# Mutating a nanobody against a COX assembly protein

The target is a mitochondrial COX assembly protein from Pentapetalae: MDARGCERLHRALIECHRRVPSDLARASACRHLNSALAQCLVSEVCPDESEAVRSLCASGGTDLKRSQCRQAQLDLSVCLASHQRD

The binder starts as this nanobody: EVQLVESGGGLVQPGGSLRLSCAASDYTGFFFGMGWYRQAPGKGREFVAAIFVLDVTNYADSVKGRFTISRDNSKNTVYLQMNSLRAEDTAVYYCAARSGVRGGYDYWGQGTQVTVSS

The site lies across the target's helices. The binder's CDR1 loop sets Phe30 against target Leu13, Leu37, Ala38 and Leu41. CDR2 covers target Val42, Ser77 and Leu80, while CDR3 reaches target Val45 and Gln84.

Numbering is sequential along each chain, with no antibody scheme, and residues are the binder's unless assigned to the target. Every structure here is modelled, and every effect comes from comparing predicted interfaces, with nothing measured. Each variant is made from, and compared with, the best design so far.

## Trp104 and Pro105

What happens with tryptophan in place of Gly104 and proline in place of Tyr105?

Predicted affinity rises, and both mutations are kept. Tyrosine's hydrogen bond to target Gln84 goes, and tryptophan only grazes that residue. However, Arg102 and the Gly103 backbone now engage target His83, suggesting a better-placed loop.

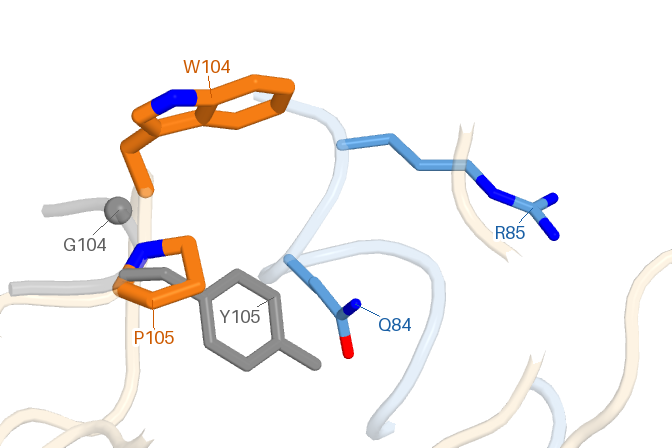
Trp104 and Pro105 near target Gln84 and Arg85, with old side chains gray, new ones orange and target residues blue. The close-ups each come from a single predicted structure, whose polar contacts are dashed; the text follows the consensus of the predictions, so the two can differ.

## Leu27 and Ala98

How does the binder fare with leucine in place of Tyr27 and alanine in place of Arg98?

The pair is predicted to be very damaging and is dropped. Leucine, like tyrosine, only brushes target Asp23. Alanine loses arginine's packing against target Gln84, and Gly29 loses its backbone hydrogen bond to target His17.

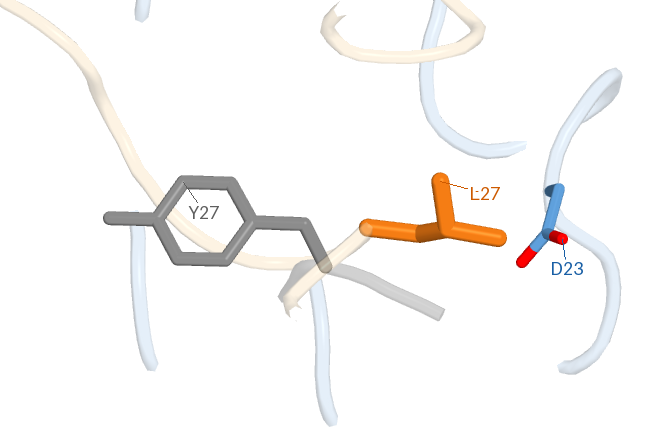
Leucine in place of Tyr27, beside target Asp23.

## Leu27 and Tyr57

What if leucine in place of Tyr27 comes with tyrosine in place of Thr57?

This is predicted to be advantageous, and both carry forward. Position 57 gives up its backbone hydrogen bond to target Ser77, but the Leu27 backbone bonds to target Asp23 and Arg26, and the Phe31 backbone to target Asn34. Better seating of CDR1 may explain the gain, though neither mutation can be credited alone.

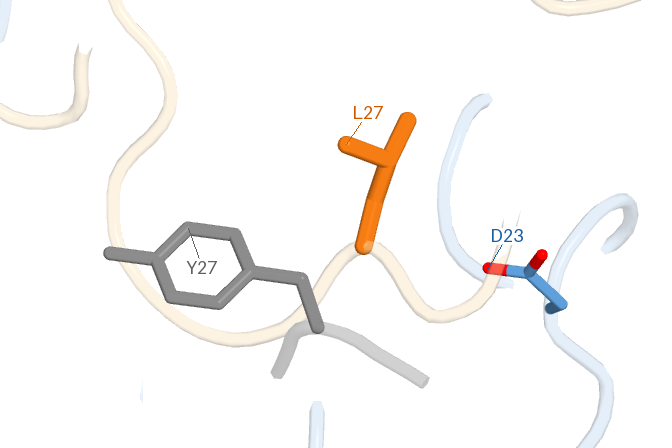
Leucine in place of Tyr27, with target Asp23.

## Leu29 and Ala103

What comes of leucine in place of Gly29 and alanine in place of Gly103?

Predicted affinity falls sharply, so the glycines stay. Their backbones hydrogen-bond to target His17 and His83 respectively, whereas the variant cannot be placed reliably. One or both positions may need glycine's small size or flexibility.

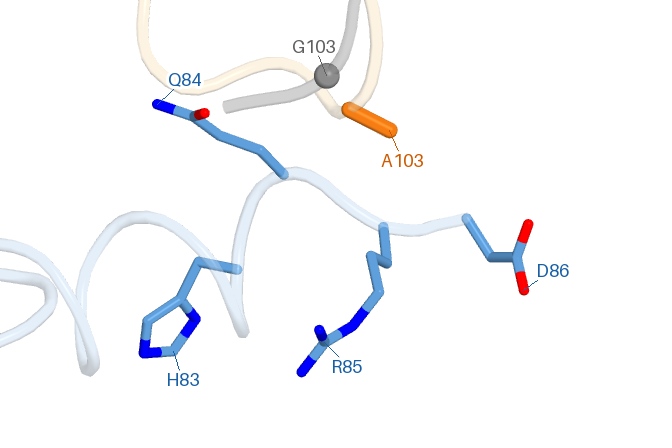
Alanine in place of Gly103, near target His83 and Gln84.

## His31 and Ser103

How about histidine in place of Phe31 and serine in place of Gly103?

These are predicted to be severely damaging and are discarded. The original backbones bond to target Asn34 and His83, but the new contacts are uncertain. Losing Gly103 again casts suspicion on that change without isolating it.

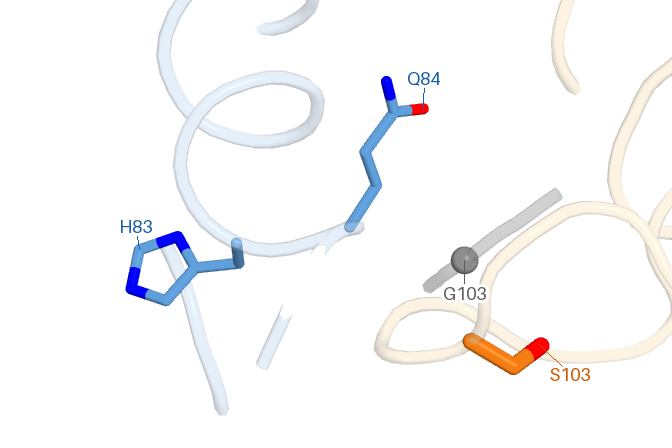
Serine in place of Gly103, near target His83 and Gln84.

## His52 and Ser102

What follows from histidine in place of Phe52 and serine in place of Arg102?

A steep fall in predicted affinity rules them out. Phe52 rests against target Gln84, while Arg102 lies along target Val45 and hydrogen-bonds to target His83. Smaller polar replacements may leave this patch uncovered, though no dependable model shows it.

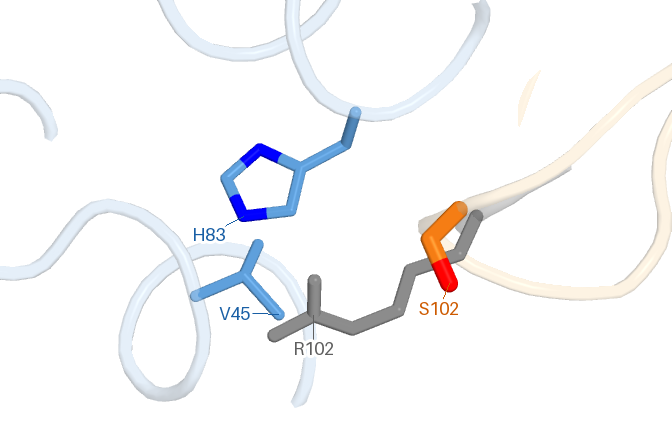
Serine in place of Arg102, by target Val45 and His83.

## Arg27 and Gln30

What do arginine in place of Leu27 and glutamine in place of Phe30 do?

They are predicted to be highly damaging, and neither is kept. No trustworthy binding arrangement emerges. Polar glutamine plausibly suits the target leucines around Phe30 poorly, and arginine might also disturb the backbone bonds to target Asp23 and Arg26.

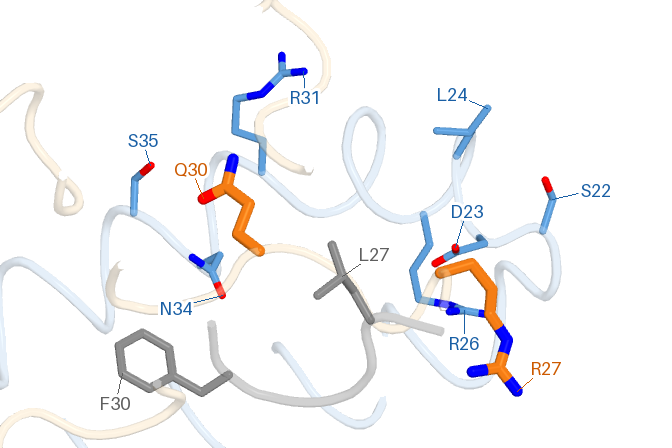
Arg27 and Gln30, overlaid on the earlier design's pose, near target Asp23, Arg26 and Asn34.

## Ile32 and Trp52

What is the effect of isoleucine in place of Phe32 and tryptophan in place of Phe52?

Predicted affinity falls, so both phenylalanines remain. Ile32 adds contact with target Leu41, and Trp52 with target Leu80. Yet Leu54 leaves target Ala38 and Val101 leaves target Leu41, so local gains may come at their neighbours' expense.

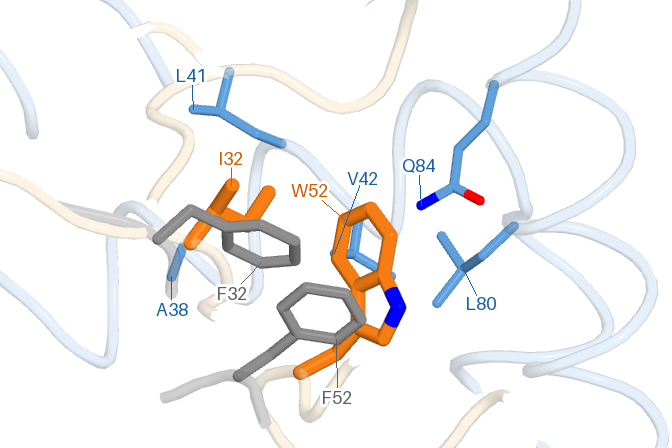
Ile32 and Trp52 among target Ala38, Leu41, Val42, Leu80 and Gln84.

## Ile54 and Ile56

What results from isoleucine in place of both Leu54 and Val56?

The swap is predicted to be advantageous and becomes the best design so far. Position 54 keeps target Ala38 and trades the target's polar Gln39 for its nonpolar Val42. Position 56 extends from target Leu76 and Ser77 to touch target Gln73 too, and Phe52 gains target Leu80. A closer hydrophobic fit seems likely.

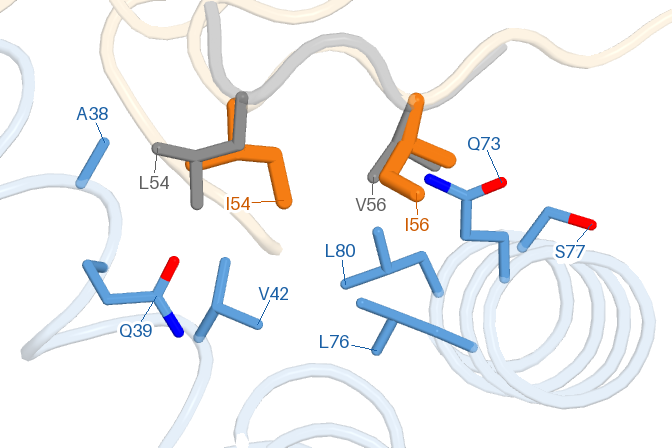
Ile54 and Ile56 with target Ala38, Val42, Gln73, Leu76 and Ser77.

## Ala33 and Ala98

Where does alanine in place of both Gly33 and Arg98 lead?

Predicted affinity falls a long way, and the variant is set aside. Gly33 has no steady contact, while Arg98 presses against target Gln84, which both alanines merely skim. Backbone hydrogen bonds from Asp26 and Gly29 also disappear, although Thr28 gains one.

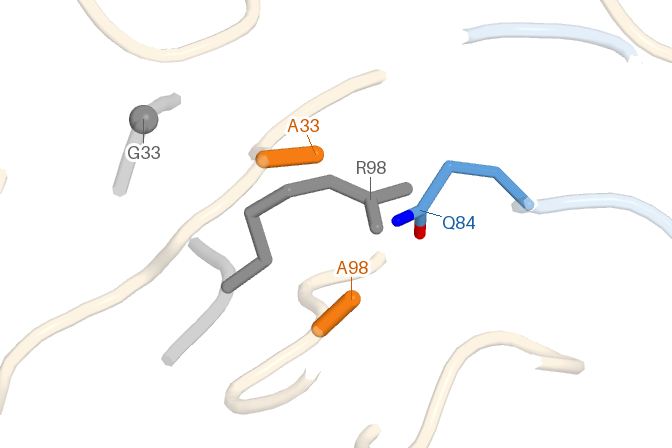
Ala33 and Ala98 beside target Gln84.

## Ala98 and Gly104

And alanine in place of Arg98 with glycine in place of Trp104?

This combination is predicted to be damaging and is not adopted. Glycine forms a backbone hydrogen bond with target Gln84, which tryptophan only grazes. That apparently cannot offset the packing lost between Arg98 and target Gln84, and between Arg102 and target Val45.

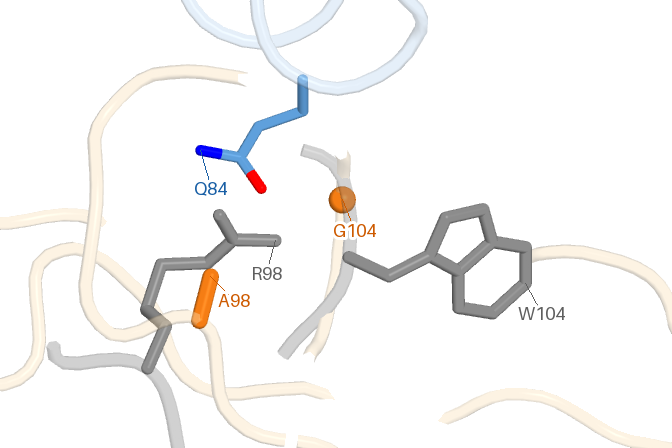
Ala98 and Gly104 around target Gln84.

## Ile31 and Gly104

What if glycine in place of Trp104 accompanies isoleucine in place of Phe31?

Both are predicted to be tolerated, but with no clear gain neither is kept. Position 31 retains its backbone bond to target Asn34, and Gly104 lightly touches target Asp86. This points to the loss of Arg98 as the previous variant's likelier problem.

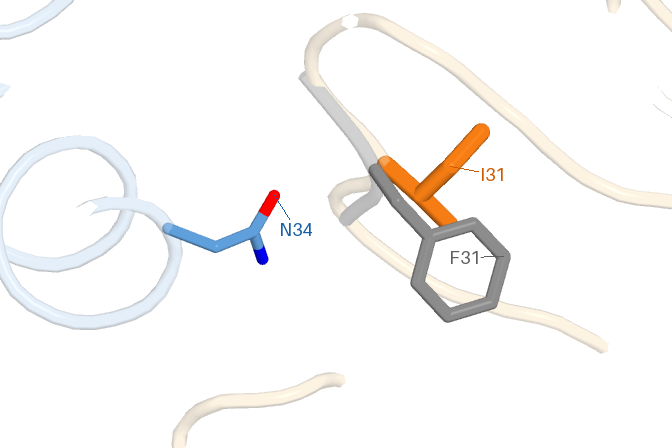
Isoleucine in place of Phe31, next to target Asn34.

## Ser26 and Ile30

How do serine in place of Asp26 and isoleucine in place of Phe30 fare?

Predicted affinity falls heavily, and both are rejected. Serine removes a like-charge pairing with target Asp23, but the backbone bond there goes too. Ile30 keeps target Leu13 and Leu37 and gains target His10, yet loses target Asn34, Ala38 and Leu41. Hydrophobicity alone may not replace the ring's breadth.

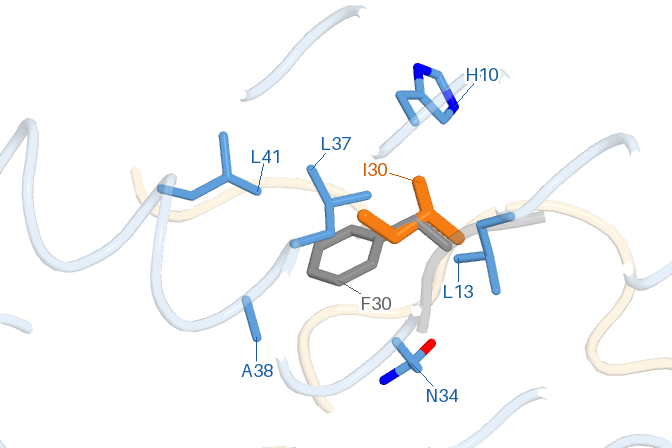
Isoleucine in place of Phe30, among target His10, Leu13, Leu37 and Leu41.

## Leu54 and Tyr58

What about leucine in place of Ile54 and tyrosine in place of Asn58?

The pair, predicted to be damaging, is left behind. Leucine shifts from target Val42 back to target Gln39. Tyrosine meets target Ala81 but forfeits asparagine's hydrogen bond to the backbone of target Ser77. Either loss could matter.

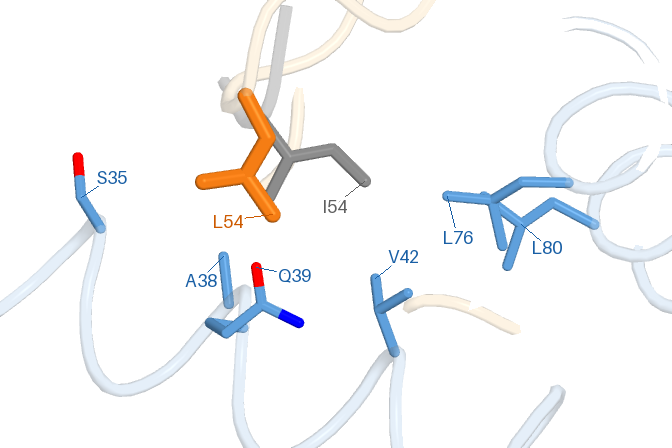
Leucine in place of Ile54, near target Ala38, Gln39 and Val42.

## Leu31 and Thr102

What happens with leucine in place of Phe31 and threonine in place of Arg102?

Predicted affinity holds roughly steady, and the best design so far stands. Leu31 preserves the backbone bond to target Asn34. Threonine still sits against target Val45 and His83 without arginine's hydrogen bond, suggesting that packing matters more here.

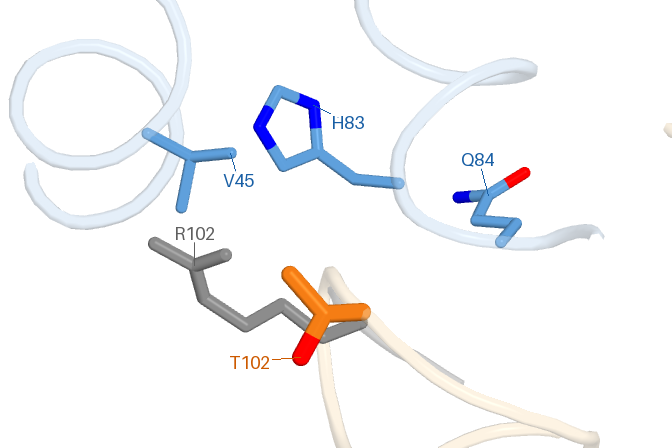
Threonine in place of Arg102, by target Val45, His83 and Gln84.

## Lys26 and Asp98

What comes of lysine in place of Asp26 and aspartate in place of Arg98?

These charge reversals are predicted to be very damaging and are not retained. Lysine might seem a good partner for target Asp23, but the modelled complex is too uncertain to show contacts. Losing arginine's packing on target Gln84 is a plausible cause.

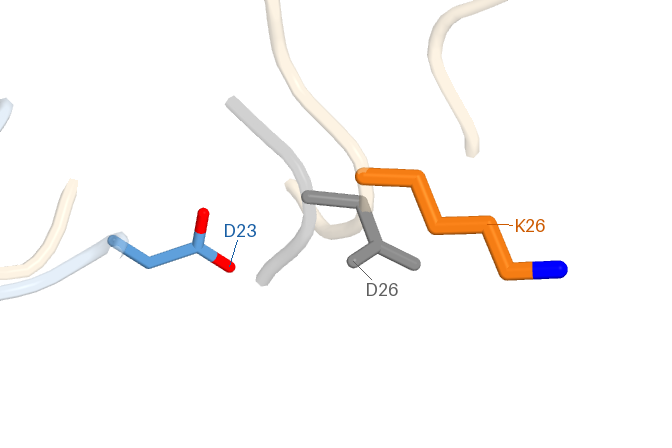
Lysine in place of Asp26, near target Asp23.

## The resulting design

The best design overall carries Leu27, Ile54, Ile56, Tyr57, Trp104 and Pro105, and its predicted affinity is far above the starting nanobody's: EVQLVESGGGLVQPGGSLRLSCAASDLTGFFFGMGWYRQAPGKGREFVAAIFVIDIYNYADSVKGRFTISRDNSKNTVYLQMNSLRAEDTAVYYCAARSGVRGWPDYWGQGTQVTVSS

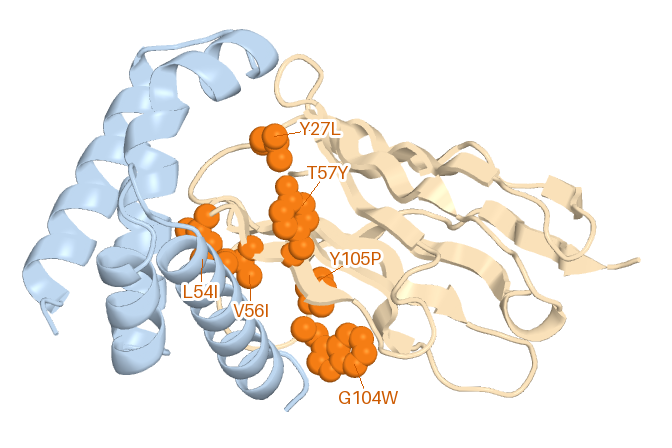
The final complex, with the target pale blue, the binder pale orange and side chains that differ from the start as orange spheres.

## What does this target want from a binder?

The predictions favor well-fitted hydrophobic side chains: a broad aromatic ring at position 30 against the target's leucines, phenylalanines at 32 and 52, and isoleucines at 54 and 56 against target Val42 and Leu76. They also favor long Arg98 against target Gln84, and a residue at 102 that covers target Val45 and His83, as arginine and threonine do.

Around this packing, the favored designs make backbone hydrogen bonds to target His17, Asp23, Asn34 and His83, while Asn58 bonds to target Ser77. Position 31, which acts through its backbone, accepts leucine or isoleucine, and tryptophan at 104 appears dispensable.

Because the mutations come in pairs, single-position lessons remain inferences. Still, the predictions argue against replacing Arg98, adding side chains at Gly29 or Gly103, or exchanging the interface phenylalanines for polar residues.